Editing a minibinder against a Cantharellales DRBM domain-containing protein

The target is a DRBM domain-containing protein from Cantharellales, possibly just one domain of it: MPGTGRTYSAHVFGGYSRQLNNYIQSTRGRHTITWEEYPSGELHRLIWTVVIRVDGYPYGSGADYRKNIARDQAAMIALMTLGVIPVQYPY

The starting binder: MSELSEEQKEFLDKLLKVLFVILVLMKVEPKEGKELLKRLRKHVEKQAKKKGISKELVDAIIELVEEEAKKYDDFDEEFFEKIVEKARKKASQ

The predicted pose of the binder on its target:
């Protein structure tokens, strides 16, 4: 079993942000999605945190040293929270 | 009674890794992290049921992760195994 599993997530995913946007569009504008991105932690170990909100409520979150991975993680978790995809590895 | 199946173990491993991503948010914005977990839990419990995993075990895992994560900055596989074992004992009560 890999240790933390964080390095696995870096090269497997792309397109969850697109999938989330497509899902929200399918609701014909009934739902608003927003993205927040900010660094956190110590300066020598900064981690980007991304939060996705649907209608103001948090639905997804991602965290990684690389902002684009944190964004895709957040989109994937939002899709899980919405019930669009099953629970799966966030890497 | 029965030990967890390989499919059940895989689901719990996935759940734990998702929870650890969310815990980073909880350290920075605790209220928002709790709100996210609340919404995610509904769908996790539904999926767990399909795999024969009780709501009680899911709830115990989430609670234990929240409690234990306050103590640690890093999480490894040994931490994961400890959480699962404690949750199974709690859920069997």
């Amino acid at each position: 079993m890999p240790g933390t599993g964080r390095t696995y997530s870096a090269h497997v995913f792309g397109g969850y942000s697109r999938q989330l946007n497509n899902y929200i569009q399918s609701t014909r504008g009934r739902h608003t999605i927003t993205w927040e991105e900010y660094p956190s932690g110590e300066l020598h170990r900064l981690i980007w945190t991304v939060v996705i909100r649907v209608d103001g409520y948090p639905y997804g979150s991602g965290a990684d040293y690389r902002k684009n991975i944190a964004r895709d993680q957040a989109a994937m978790i939002a899709l899980m929270t919405l019930g669009v995809i099953p629970v799966q590895y966030p890497y | 009674m029965s030990e967890l199946s390989e499919e059940q173990k895989e689901f719990l491993d996935k759940l734990l890794k998702v929870l650890f991503v969310i815990l980073v948010l909880m350290k920075v914005e605790p209220k928002e992290g709790k709100e996210l977990l609340k919404r995610l839990r509904k769908h996790v419990e539904k999926q767990a049921k399909k795999k024969g995993i009780s709501k009680e075990l899911v709830d115990a895992i989430i609670e234990l992760v929240e409690e234990e994560a306050k103590k640690y900055d890093d999480f490894d596989e040994e931490f994961f195994e400890k959480i699962v074992e404690k949750a199974r004992k709690k859920a069997s009560q």

Every structure and binding outcome here is a computed prediction, and none was measured.

1. The first design makes two edits to the starting binder, K14Q and L36K. K14, on the binder's first helix, lies against V87, Q88 and Y89 in the target's tail. L36, on the second helix, rests on P58, Y59 and G60 of a target strand. Does the pair compromise binding?

Result: Yes, predicted binding is severely compromised, and the model cannot place the binder reliably. Burying a charge where leucine sat could be costly, but the two edits cannot be separated. The starting binder remains the parent, the best design so far, on which the next edit is made.

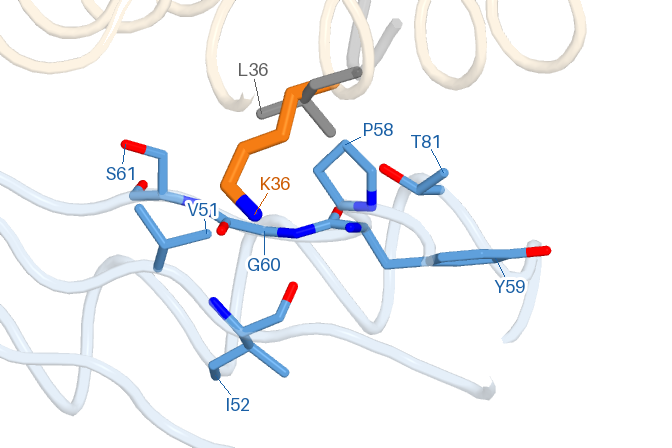
L36K near target P58, Y59 and G60, with the variant laid onto the parent's pose, the old side chain gray, the new one orange and target residues blue. Each close-up shows one of several predicted models, with close polar atoms joined by dashes; some don't hold up in repeat predictions, and the text doesn't count them.

2. Suppose the parent acquires L36Y alone, replacing the leucine that covers target P58, Y59 and G60. Which way would binding move?

Result: Sharply downward, the model predicts, again with no trustworthy bound arrangement. Glycine has no side chain, so a partner can nestle close to the strand at G60. That space probably suits a compact aliphatic group better than a long, rigid ring with a hydroxyl. The parent is unchanged.

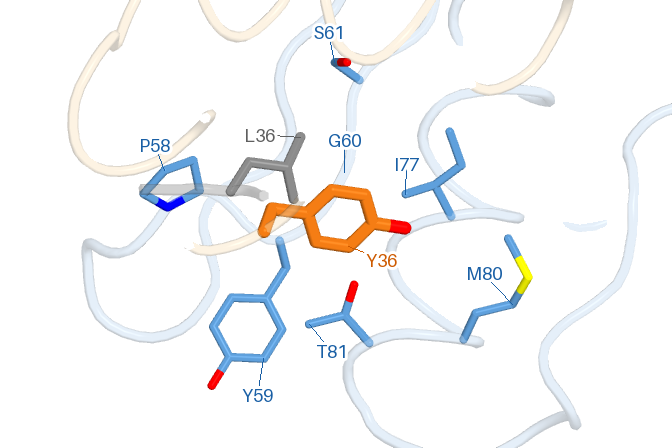
L36Y with target P58, Y59, G60 and I77.

3. Binder L25, on the first helix, touches V51 and S61 on the target's sheet. Is L25F harmful or helpful to the complex?

Result: Helpful, by prediction. F25 touches the same two residues, while binder E32 gains contact with target P58 and binder V21 loses target Q73. The broad phenylalanine ring probably covers this patch of sheet more fully than leucine does. L25F is carried forward in the new parent.

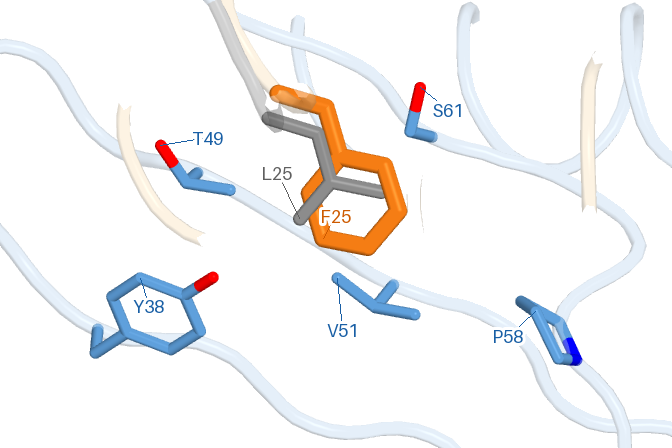
L25F with target Y38, T49, V51 and S61.

4. In this parent, K14 lies along target Q88 and Y89. Would leaving K14N off the panel mean missing a better binder?

Result: No, it is expected to bind about the same. The shorter asparagine reaches only Q88, which suggests that neither lysine's charge nor its contact with Y89 contributes much. The parent keeps K14.

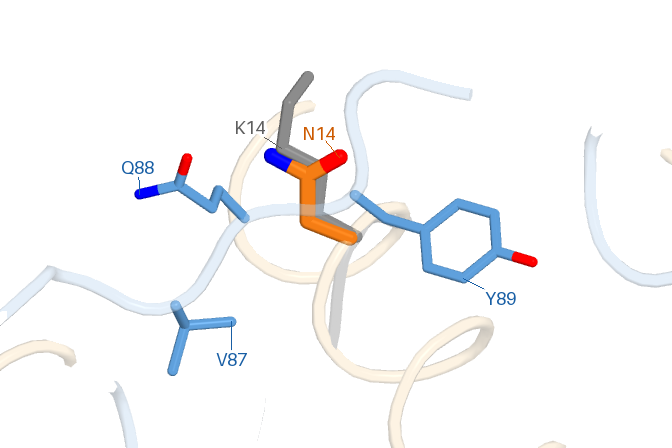
K14N beside target V87, Q88 and Y89.

5. S5 and D74 sit in binder loops, and neither makes lasting contact with the target. What is the verdict on S5T with D74E?

Result: Neutral in the prediction. T5 and E74 also stay clear of the target, and conservative edits away from the interface have little means of altering it. Neither is kept.

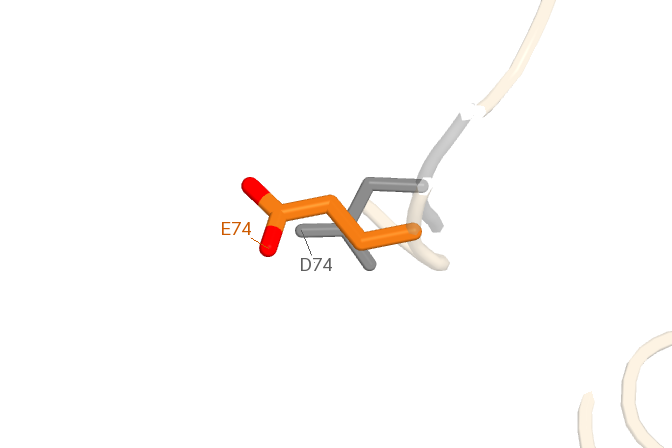
D74E, with no target residue near enough to be drawn.

6. Binder K17, on the first helix, touches target Y89. H43, on the second, sits against target T81 and G83, where a helix ends, and hydrogen-bonds to the T81 backbone. Does binding get worse or better with K17R plus H43Q?

Result: Better, according to the model. R17 reaches both Y89 and P90, while Q43 stays against T81 and G83 without the hydrogen bond. On the target's tail, binder D13 gains Y89, K14 gains V87, and V18 trades Y89 for P90. Binder V21 and I22 lose target G62 and I77, respectively. Arginine's flat guanidinium group can lie well against rings, so a better fit to the tail is plausible, but neither edit can be credited alone. Both enter the new parent.

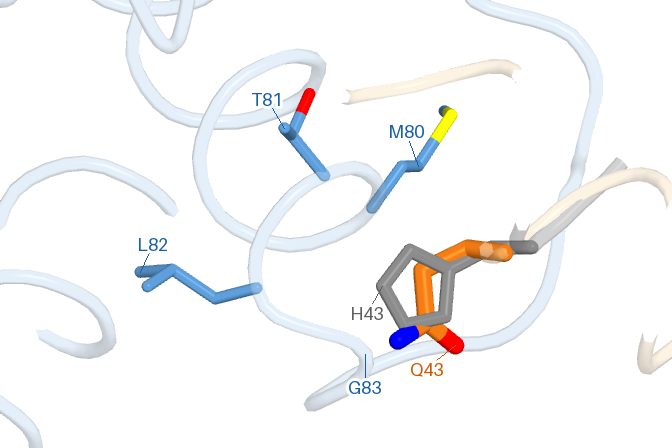
H43Q with target M80, T81, L82 and G83.

7. Binder V21, on the first helix, fits against Q73 and I77 of the target's helix and P90 of its tail. Does V21Y compromise binding?

Result: Yes, predicted binding weakens. Y21 keeps all three neighbours and adds hydrogen bonds with target Q73 and S61, the latter involving backbone, yet binder L36 loses target I77. The large ring may push the surfaces apart nearby, costing more than the new bonds return. The parent keeps V21.

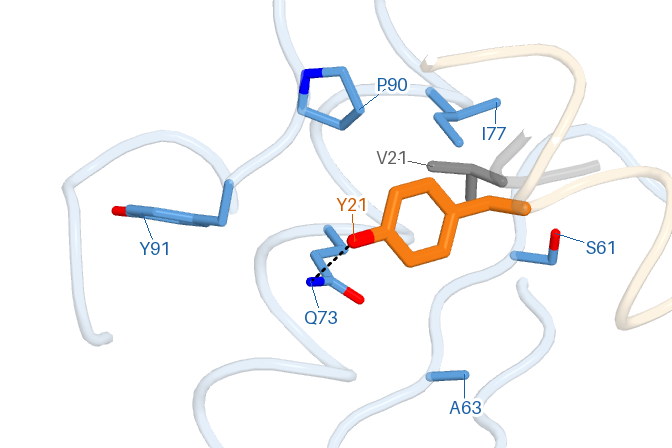
V21Y with target S61, Q73, I77 and P90.

8. If the parent instead acquires V21I, at the same site among target Q73, I77 and P90, where would binding go?

Result: Probably nowhere; the prediction stays flat. I21 retains Q73 and P90 and exchanges I77 for Y91, and binder R17 gains a hydrogen bond to target Y91. The site seems to accommodate one extra carbon, though not a whole ring. The edit is not kept.

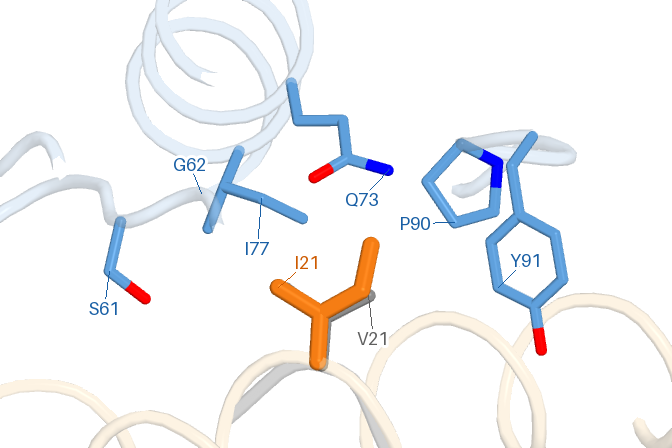
V21I with target Q73, I77, P90 and Y91.

9. On the binder's second helix, Q43 rests on target T81 and G83, and V44 only grazes target V87. Is Q43R with V44A harmful or helpful?

Result: Neither; the pair is computed to be roughly neutral. R43 keeps both contacts and hydrogen-bonds to the backbone of T81 and L82, while A44 remains marginal. Binder R39 gains target T81 and a bond to the P58 backbone, and E32 gains P58, but K14 loses V87 and L40 loses M80. Gains and losses may cancel, particularly as exposed hydrogen bonds must compete with water. The parent stands.

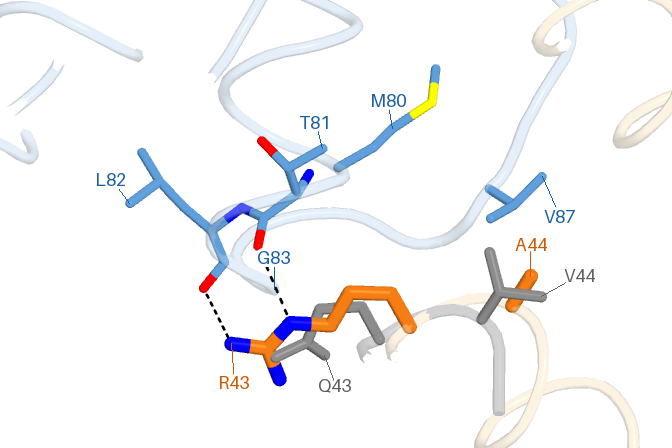
Q43R and V44A with target T81, L82, G83 and V87.

10. Binder Q47, further along the second helix, lies against target P86 and V87 and hydrogen-bonds to the V87 backbone. Would dropping Q47K from the panel mean missing a better binder?

Result: No, drop it; predicted binding declines. K47 touches only P86, and the hydrogen bond is gone. Binder D13, K14 and R17 also lose target Y89, V87 and P90, respectively. Glutamine's amide can both donate and accept hydrogen bonds, whereas lysine only donates, and that amide may help hold the tail in place. Q47 stays.

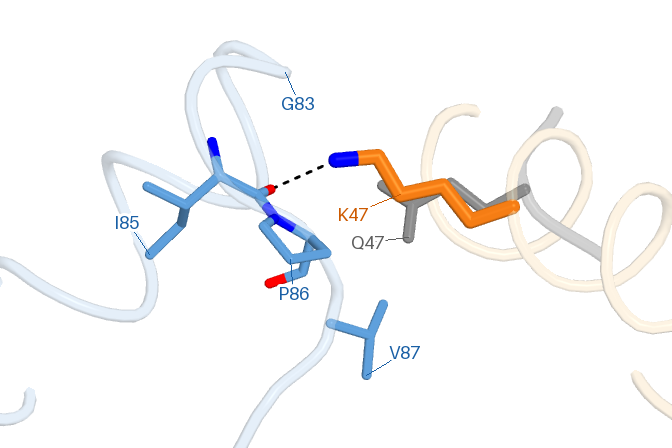
Q47K with target I85, P86 and V87.

11. The parent's K14 now contacts target V87, Q88 and Y89. What is the verdict on K14A?

Result: Neutral, as modelled. Alanine still touches all three, although binder D13, V21 and L36 lose target Y89, P90 and I77, respectively. As with K14N, lysine's charged end appears dispensable, perhaps because the tail rests mainly on the base of the side chain. The parent is unchanged.

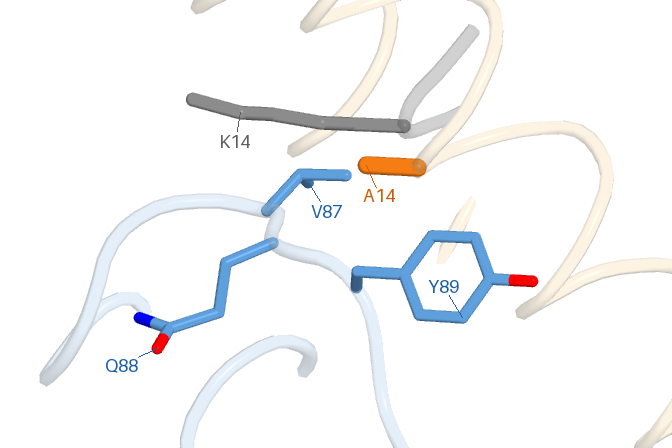
K14A beside target V87, Q88 and Y89.

12. This design pairs K14E, at the position facing target V87, Q88 and Y89, with V28F, where the binder's first helix meets target Y38. Does binding get worse or better?

Result: Worse, the model predicts. E14 gives up V87 but hydrogen-bonds to the Y89 backbone, and F28 meets target S40 instead of Y38. Binder D13 loses target Y89, while R17 and V18 both lose P90. The reversed charge, the added bulk or both could be responsible. Neither edit is kept.

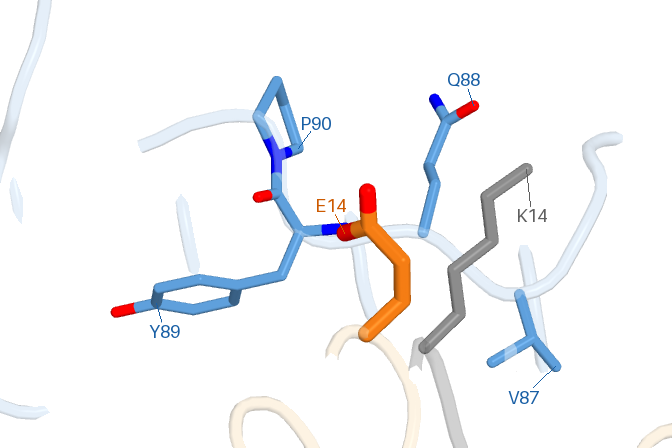
K14E with target V87, Q88, Y89 and P90.

13. Binder F25 covers target V51 and S61, and L36 covers target P58, Y59, G60 and I77. Does F25G with L36R compromise binding?

Result: Yes, predicted binding falls steeply, and the binder docks differently. G25 has no stable partner, while R36 sits against target T81 and V87 and bonds to the T81 backbone. Removing two hydrophobic contacts with the sheet together probably undoes the original arrangement, though each edit's share is unknown. The parent stands.

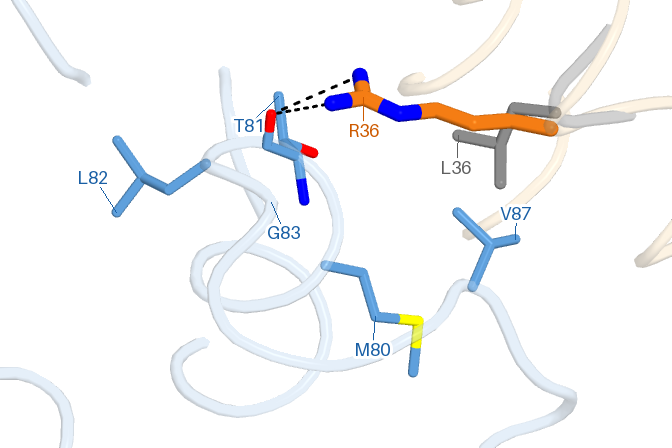
L36R with target M80, T81 and V87, the two designs superimposed.

14. Imagine the parent with F25K alone, replacing the ring over target V51 and S61. In which direction would binding move?

Result: Far downward, by prediction. The binder again takes a different pose, with K25 against target T81 and hydrogen-bonded to its backbone. Since leucine works here and phenylalanine improves on it, this patch of sheet likely needs nonpolar cover and cannot satisfy a buried charge. F25 stays.

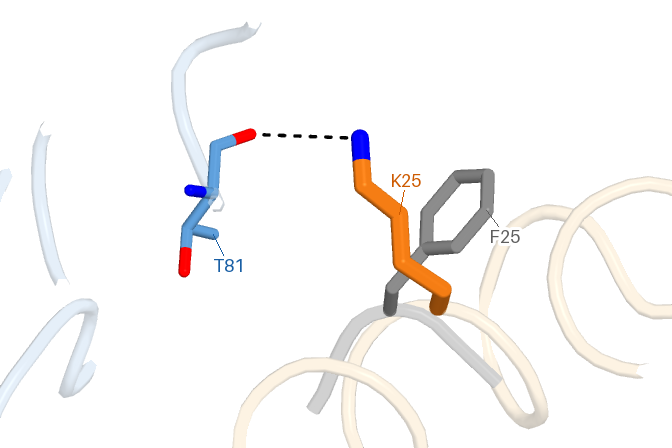
F25K with target T81, the two designs superimposed.

15. Binder K14 lies along target V87, Q88 and Y89, and L36 against target P58, Y59, G60 and I77. Is K14F with L36A harmful or helpful?

Result: Very harmful in the model, and the binder slips from its position. F14 touches target M76, M80, Q88 and Y89, while A36 no longer holds any contact. Binder R17, V18 and V21 all lose target P90. Alanine may be too short to reach the strand, and the new ring may pull the first helix aside; the pair does not distinguish these explanations. Neither edit is kept.

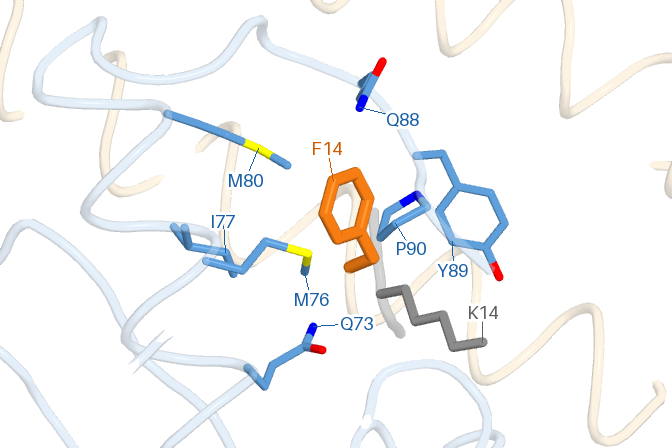
K14F with target M76, M80, Q88 and Y89, the two designs superimposed.

16. L36I replaces the leucine against target P58, Y59, G60 and I77 with its isomer. Would leaving it off the panel mean missing a better binder?

Result: No, predicted binding is about the same. I36 keeps the three strand contacts but not I77, and binder Q47 no longer packs against target V87. Matching leucine's size and hydrophobicity appears sufficient, even with different branching. The parent keeps L36.

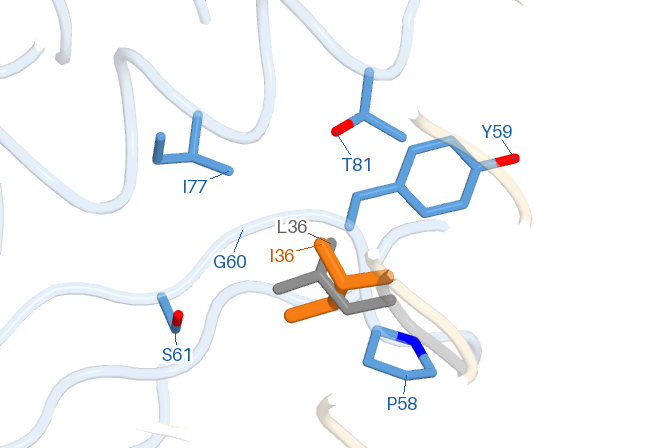
L36I with target P58, Y59, G60 and I77.

The best design overall is design 6, which carries K17R, L25F and H43Q. It is predicted to bind far better than the starting binder, with a confidently modelled interface.

Its sequence: MSELSEEQKEFLDKLLRVLFVILVFMKVEPKEGKELLKRLRKQVEKQAKKKGISKELVDAIIELVEEEAKKYDDFDEEFFEKIVEKARKKASQ

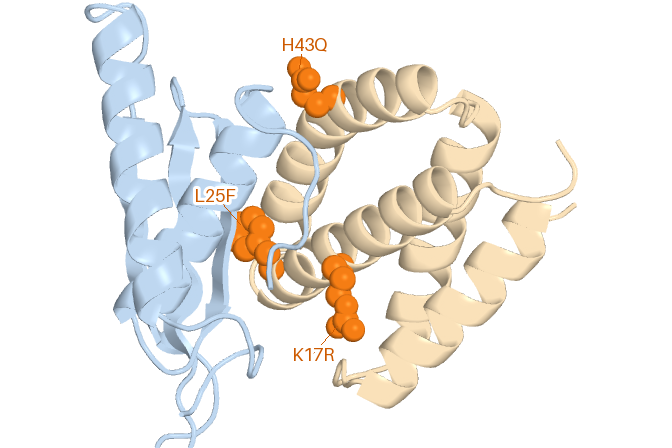
The final complex, with the target pale blue, the binder pale orange and the side chains that differ from the start as orange spheres.

The predictions favor a binder that covers the target's sheet with well-sized hydrophobic side chains. Binder position 25, over target V51 and S61, does best with phenylalanine among the residues tried. Position 36, over target P58 to G60, suits leucine or isoleucine, and every design with another residue there fares far worse, though only tyrosine is tested alone. Position 21, by target Q73, I77 and P90, suits valine or isoleucine.

Toward the target's tail, the predictions favor glutamine at binder position 47, bonded to the V87 backbone, and R17 and Q43 as a pair. Position 14 tolerates alanine or asparagine. Binder V18 and L40 against target M80, and the salt bridge from binder E32 to target R53, are part of the modelled interface but remain untested. The predictions argue against lysine at 25 or 47, tyrosine at 21 or 36, and K14E combined with V28F, and against buying extra hydrogen bonds at the expense of close packing.